# Side-chain requirements of a minibinder for an NlpC/P60 protein

A loop phenylalanine, lodged between the two helices of the starting binder, was the most distinctive residue of the site. It belonged to the target, a bacterial protein of the NlpC/P60 family, whose sequence here may represent a single domain.

Target sequence: MVGRSWLLGHADCWSLIRDYYRQEHGIALNDYSVEHEWWIDGKTRLYDDHWYEEGFREYQGPMRVGDMIMMQVSAPVTNHAGVYLGDGMMLHHLFGQLSQRYPYSGYFQERTVRVVRRKELL

Starting minibinder, 71 residues: QNPLKMTEDEFNKWADAQDRRFEKWLENYLKELSELSKKRLRRFRRIIRRIFYKIMGGLRRYAEKRRKALQ

Structure prediction before any mutation:
């Protein structure tokens, strides 16, 4: 069941983020229901419209473990996110079983629109 | 499991395995989307494959650059 319905920007991507903050920080993030392809036309703004109300704040300094990285992957709006793990690595879920720990590579760096931190950690 | 710590041969084998896993995952995923028209499925296939191979191409170049810097 897990991973069968995965698509870029789908619930499995956000589910991994939700699991991280629940497990590591005791923070419950909301679950959102969206169509697959929600990000293609830019009308649905799942990540862009909700990060602030979820308790995240924009951060401009050096990245730390637990910062959320918001990215545009071939999309007109933020359609992907990961959690910085230090040492140039991030936690993310893309294309089913492609590694959950992945280099925060130049491809993803170039497509980062915002880095945000939990208000509890500022 | 860190691809950036692999030798060139190890990385190439790993990357090829990721390509095969991706294609298997994509084929299975498209079967689950049977409610979509054939035209929409073809479009999804093209978009997702393009993104995946751009990511892998970027990773291949980054890994090579890092190996050269460590020589």
């Amino acid at each position: 069941m897990v991973g069968r319905s995965w698509l870029l920007g789908h619930a499995d991507c956000w589910s991994l983020i939700r699991d991280y903050y629940r497990q590591e920080h005791g923070i419950a993030l909301n679950d959102y229901s969206v169509e697959h392809e929600w990000w293609i036309d830019g009308k649905t703004r799942l990540y862009d419209d909700h990060w602030y109300e979820e308790g995240f704040r924009e951060y401009q300094g050096p990245m730390r473990v637990g910062d959320m990285i918001m990215m545009q992957v071939s999309a007109p709006v933020t359609n992907h996110a990961g959690v910085y793990l230090g040492d140039g690595m991030m936690l993310h879920h893309l294309f089913g079983q492609l590694s959950q720990r992945y280099p925060y590579s130049g491809y993803f760096q170039e497509r980062t629109v915002r880095v945000v931190r939990r208000k509890e950690l500022l | 499991q860190n691809p950036l710590k692999m030798t060139e041969d190890e990385f190439n084998k790993w990357a090829d395995a990721q390509d095969r896993r991706f294609e298997k995952w994509l084929e299975n995923y498209l079967k689950e989307l049977s409610e979509l028209s054939k035209k929409r499925l073809r479009r999804f296939r093209r978009i997702i494959r393009r993104i995946f191979y751009k990511i892998m191409g970027g990773l291949r170049r980054y890994a090579e650059k890092r190996r050269k810097a460590l020589q």

Every structure and every effect on binding reported below came from computation rather than experiment. Each round compared a variant with the reference, the best design up to that point, and mutations were carried forward only when the variant became the new reference.

At the outset, binder residues F22 and W25 of helix 1 and I48, I51 and F52 of helix 2 surrounded that phenylalanine, target F95. Helix 2 continued across target Y102, Y107 and F108, while the binder's N-terminal loop lay against target M89 and P103.

## Helix 1 and the F95 loop

Round 1 tested R21Q, at a helix 1 arginine that rested against target Q97. The mutation left the binder's predicted hold on the target about as it was. The glutamine only grazed target G96, suggesting that the arginine's contact contributed little in this design.

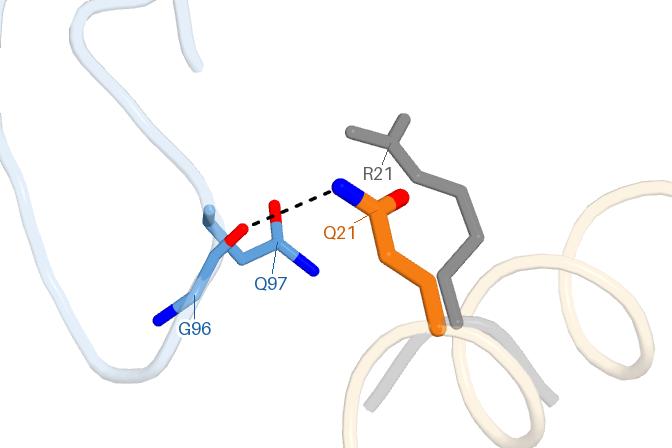
R21Q near target G96 and Q97, with the old side chain in gray, the new one in orange and target residues in blue. Only one of the repeated predictions is pictured each time, with dashes for its possible hydrogen bonds; some don't hold up in repeat predictions, and the text doesn't count them.

Round 2 introduced W25I/L33M in helix 1, where W25 lay against target W6, F95 and G96 and L33 had no consistent partner. After these mutations, the predicted affinity was far lower. The variant could not be placed reliably on the target. Loss of the broad indole surface was a likely cause, although the two mutations were not separated.

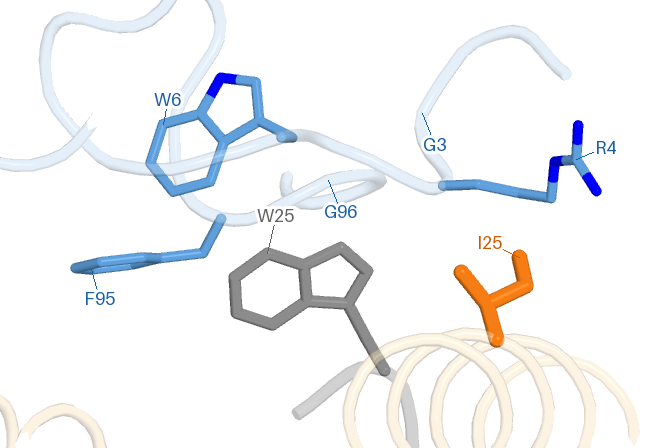
W25I, with the variant laid onto the reference pose, near target W6, F95 and G96.

In round 3, E32Y replaced a helix 1 glutamate that touched target R4. The modelled interface was plausibly less stable. No dependable binding geometry emerged, so the contacts offered no explanation.

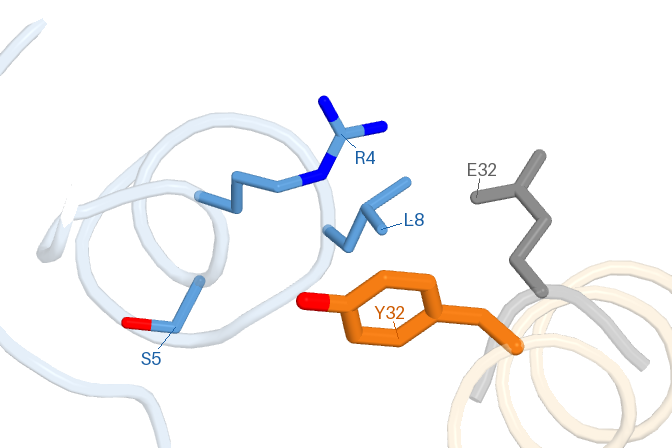
E32Y with target R4, S5 and L8.

## Along both helices and their connecting loop

Round 4 reversed a charge on helix 2 with K54D, where the lysine had only brushed target Y107. The computed affinity improved, and the variant became the reference. The aspartate settled against Y107. A short acidic side chain probably suited this patch better than a long basic one, given the nearby target R111.

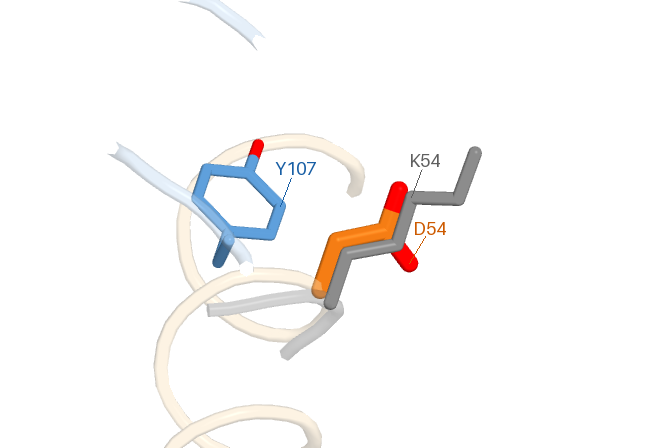
K54D beside target Y107.

Round 5 tested L36K in the loop between the helices, where the leucine made marginal contact with target E37. Predicted binding was, tentatively, reduced. Although a lysine might in principle pair with that glutamate, the binder's placement became uncertain and the cause remained unclear.

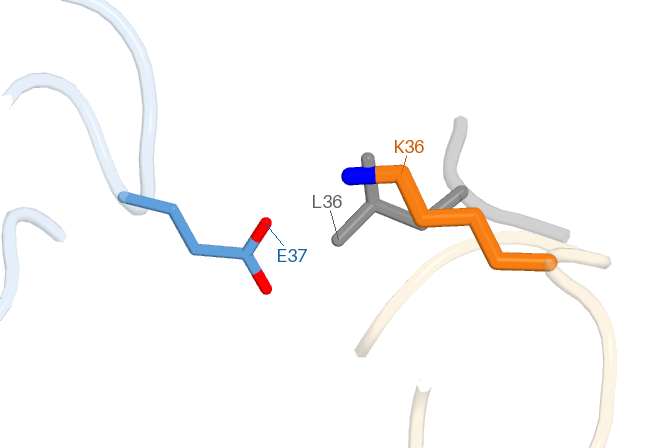
L36K beside target E37.

Round 6 made E32A, at a glutamate that now only skimmed target R4. The variant was predicted to engage the target about as strongly as the reference did. Alanine found no lasting partner, implying that the earlier penalty came from adding tyrosine rather than removing glutamate.

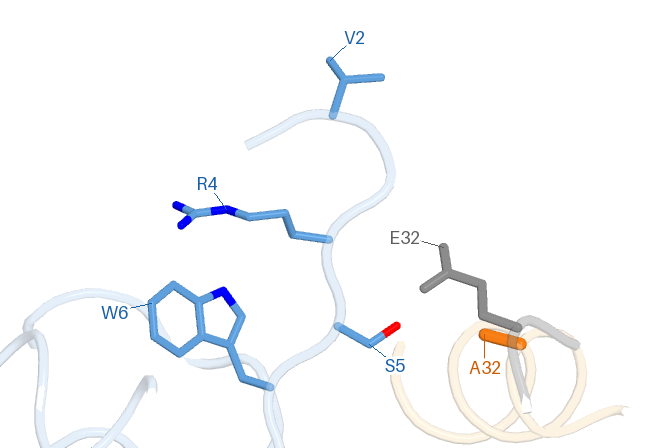
E32A with target V2, R4, S5 and W6.

## The binder's ends and target Y102 to Y107

In round 7, L59K replaced a helix 2 leucine seated on target Y102 and P103. It left the modelled hold far looser. The binder had no well-defined position, consistent with the cost of forcing a charge onto a largely nonpolar surface.

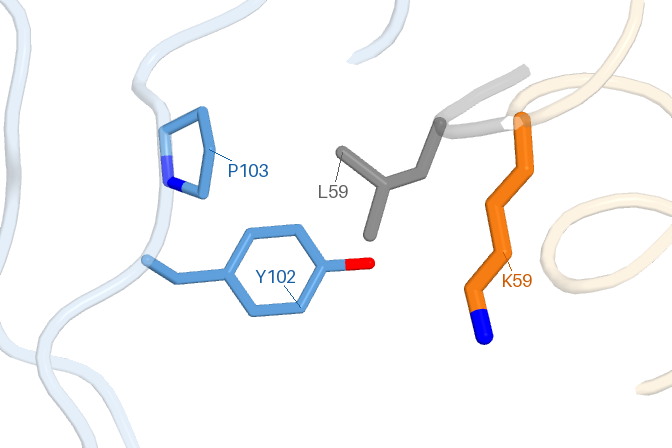
L59K, with the variant laid onto the reference pose, beside target Y102 and P103.

Round 8 tested Y62D, one turn further along helix 2, where the tyrosine leaned on target S105. Afterwards the predicted affinity was far higher, and the reference now carried K54D/Y62D. The new aspartate lay against target S105 and G106, forming hydrogen bonds to S105 and the backbone of Y107. Elsewhere, binder D54 gained a hydrogen bond to Y107, and binder I47 and I51 reached target I40 and W39, respectively, although binder I55 lost target F108. A compact carboxylate can accept hydrogen bonds from a loop at close range, which may have helped seat the whole helix.

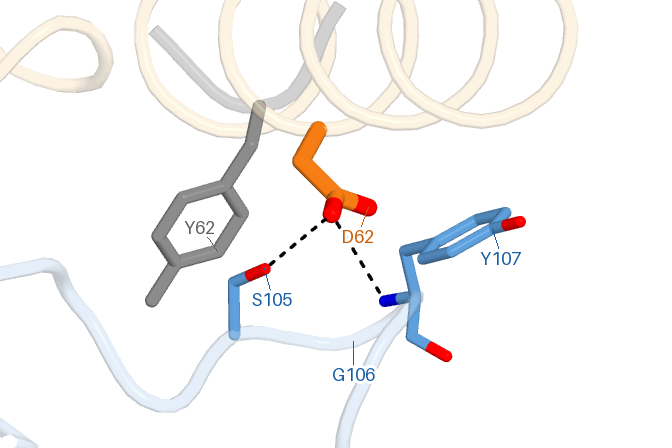
Y62D with target S105, G106 and Y107.

Round 9 combined R43Y/D62P in helix 2, replacing an arginine that grazed target I40 and the aspartate bonded to the target's S105 loop. The computed interface was plausibly less stable. Neither new residue kept a steady contact. The binder shifted, with its N-terminus meeting target D87 and M89 while contacts with target H36 and I40 were lost. Proline lacks the carboxylate and can distort a helix, but its share of the effect was not isolated.

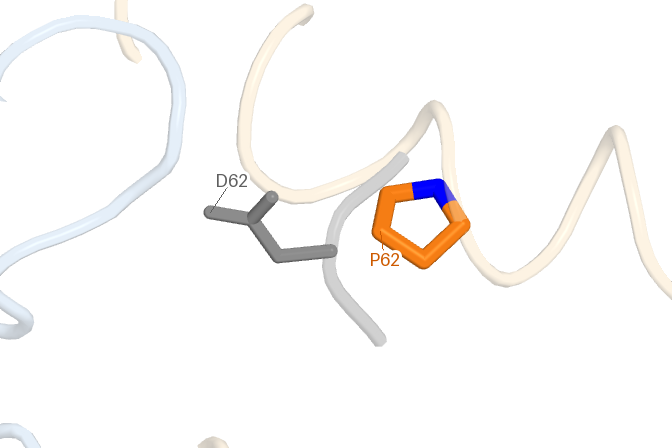
D62P, with the old binder laid onto the new pose and no target residue close enough to be drawn.

Round 10 paired N2Y/G58M. N2, in the binder's N-terminal loop, had touched target P103, and G58 in helix 2 had scarcely reached target Y107. The predicted affinity worsened greatly. Y2 met target Y102 and P103 and bonded through its backbone to Q100, while M58 pressed on target Y107 and F108. The binder moved, however, losing the hydrogen bond from D54 to Y107. Bulk at position 58 may have displaced the helix, though N2Y could also have contributed.

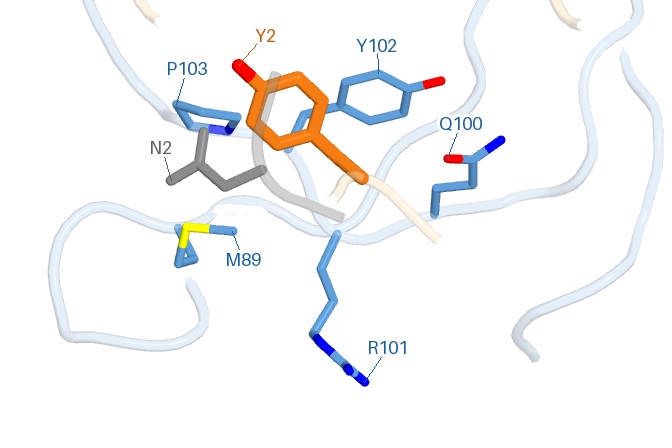
N2Y with target M89, Q100, Y102 and P103.

## The middle of helix 2 and the flank of helix 1

Round 11 tested F52V, at a helix 2 residue lying against target F95. Modelled binding was, tentatively, unchanged, and the reference was retained. Valine still reached F95, so an aromatic ring seemed unnecessary here. Binder W14 also met target L98, and binder D54 formed a salt bridge with target R111, without evident net benefit.

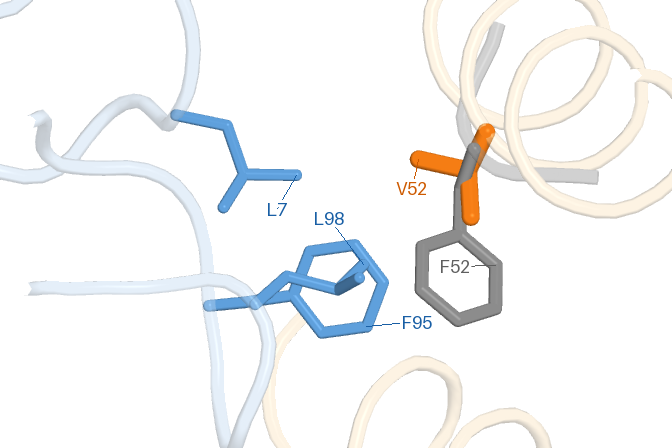
F52V with target L7, F95 and L98.

Round 12 introduced E32S/D54M. Binder E32 by then had no regular partner, whereas D54 touched and hydrogen-bonded to target Y107. The variant was predicted to engage the target far less strongly than the reference did. S32 remained uninvolved, and M54 kept the contact with Y107 but lost the bond. Since position 32 had tolerated alanine, D54M was the likelier cause, though it was not tested alone.

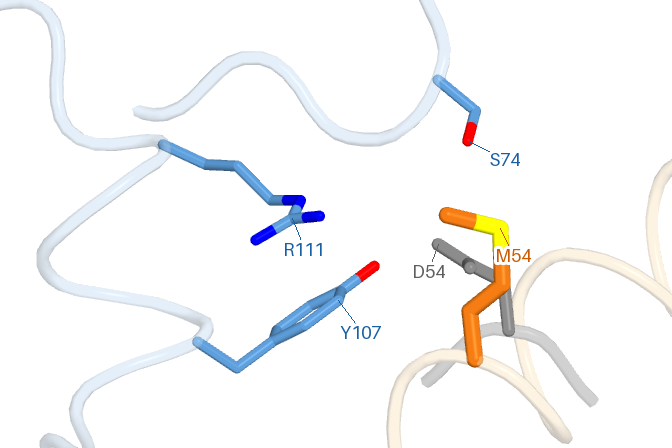
D54M with target S74, Y107 and R111.

In round 13, D54W alone replaced the same Y107-bonded aspartate. This left the expected hold far looser, and no reliable placement was found. Lysine, methionine and tryptophan together suggested that this position favored a small, acidic hydrogen-bond acceptor.

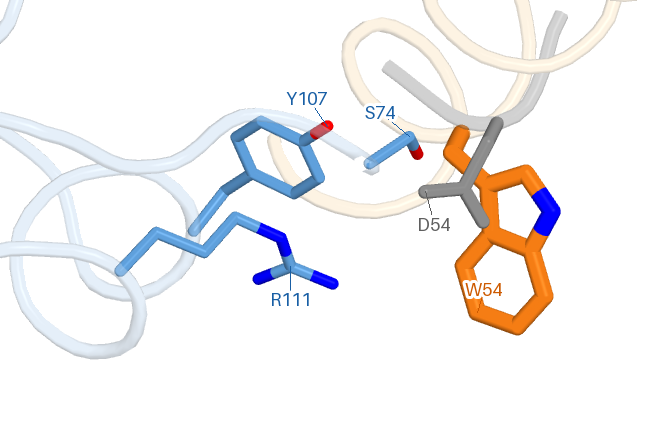
D54W with target S74, Y107 and R111.

Round 14 tested Y29W, at a helix 1 tyrosine in faint contact with target H36. After the mutation, the computed affinity was about the same. The tryptophan rested on target L8 and binder L36 reached H36, but these peripheral contacts apparently added little.

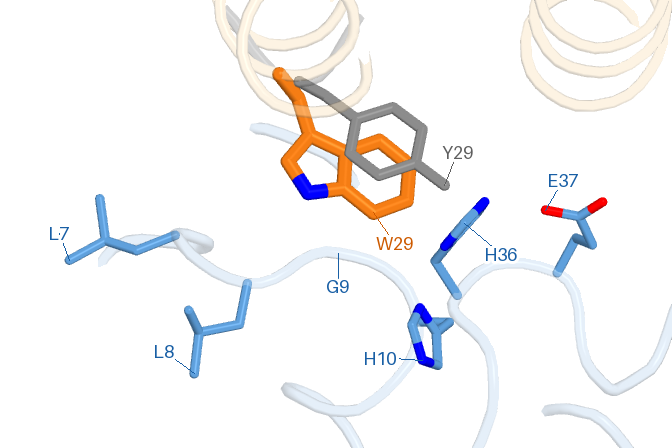
Y29W with target L8, G9, H36 and E37.

Round 15 made E32H, at the helix 1 glutamate that lacked a steady partner. The modelled interface was plausibly as stable as before. Histidine likewise made no persistent contact, as expected for a position at the edge of the site.

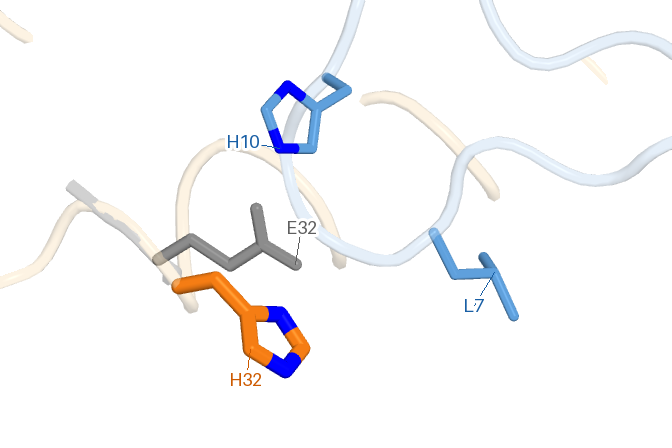
E32H with target L7 and H10.

Round 16 tested G58F alone, at the helix 2 glycine just within reach of target Y107. The predicted affinity worsened sharply. The ring lay against Y107, but the binder shifted: D54 lost its hydrogen bond to that tyrosine, and binder I55 and D62 parted from target V73 and G106, respectively. New polar links to target Q97 and E37 did not compensate. As in the methionine variant, a large side chain seemed to prevent the helix from approaching closely.

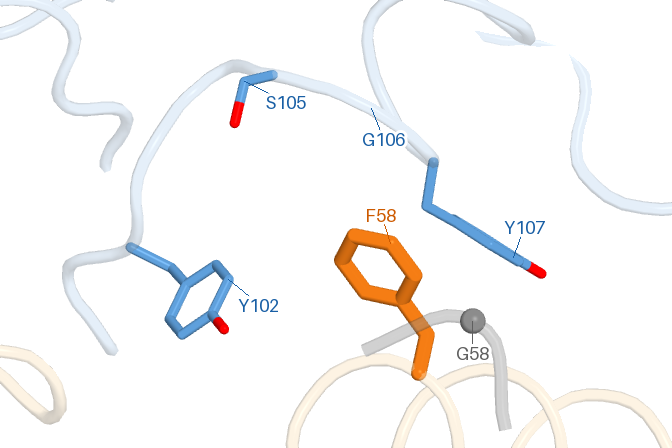
G58F with target Y102, S105, G106 and Y107.

## The surface around target W39 and F95

Round 17 combined F44I/I51V in helix 2. F44 had rested on target E37 and I40, and I51 on target W39 and S74. Predicted binding was, tentatively, improved, and both mutations entered the reference. I44 lay against target H36 and E37, while V51 contacted target W39, V73 and F95. On helix 1, the backbone of Q18 and residue R21 gained hydrogen bonds to target Q97. The smaller branched side chains may have allowed a closer fit, but neither could be credited individually.

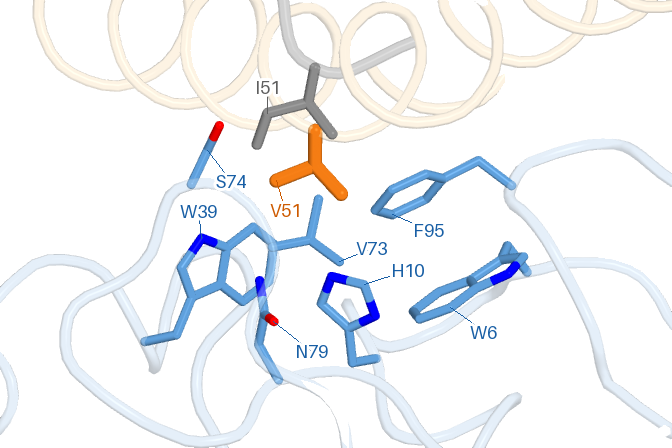
I51V with target W39, V73, S74 and F95.

Round 18 tested W25Q, at the helix 1 tryptophan covering target F95 and G96. The variant was predicted to engage the target less strongly than the reference did. Glutamine hydrogen-bonded to the backbone of G96 but no longer touched F95, and binder R21 lost its bond to target Q97. Gains at target P103 and S105 did not offset this. Together with the earlier isoleucine variant, the result pointed to a preference for a broad aromatic surface.

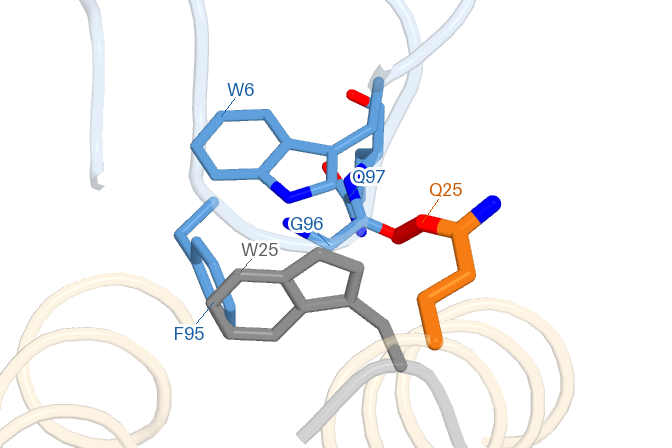
W25Q with target W6, F95, G96 and Q97.

## The interface as a whole

The best design was the round 17 variant, which carried F44I/I51V/K54D/Y62D. It ranked far above the starting design, and its interface was predicted with confidence.

Final sequence: QNPLKMTEDEFNKWADAQDRRFEKWLENYLKELSELSKKRLRRIRRIIRRVFYDIMGGLRRDAEKRRKALQ

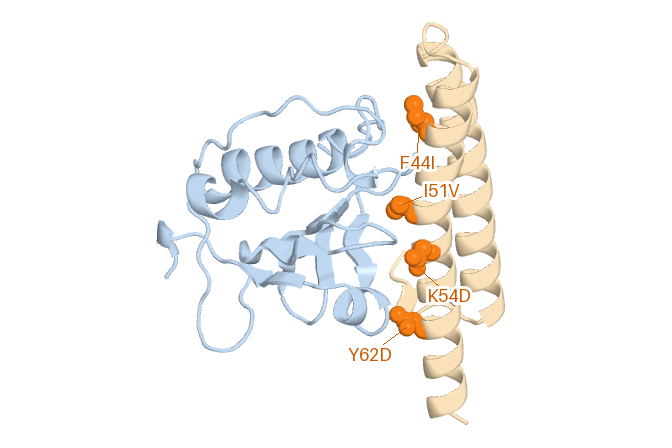
The final complex, with the target in pale blue, the binder in pale orange and side chains that differ from the start as orange spheres.

The predictions favored a nonpolar core bordered by short acidic side chains. The clearest preferences were for aspartate at binder positions 54 and 62. In the final model, D54 hydrogen-bonded to target S74 and Y107 and paired with R111, while D62 bonded to the backbone of Y107. Between them, glycine at 58 appeared to leave room for that tyrosine, and leucine at 59 covered target Y102, Y107 and F108.

Around target F95, the models favored tryptophan at binder position 25 and accepted either phenylalanine or valine at 52. Isoleucine at 44 and valine at 51 were preferred as a pair. Binder R40 and R43 formed salt bridges with the target's acidic E35 and E37 patch, although their contribution was not isolated, and substitutions at 21, 29 and 32 brought no gain.

The predictions argued against bulk at binder position 58, long or basic side chains at 54, lysine at 36 or 59, tyrosine at 32 or 62, and removal of the aromatic ring at 25. On the evidence of a paired mutation, proline at 62 was probably also best avoided.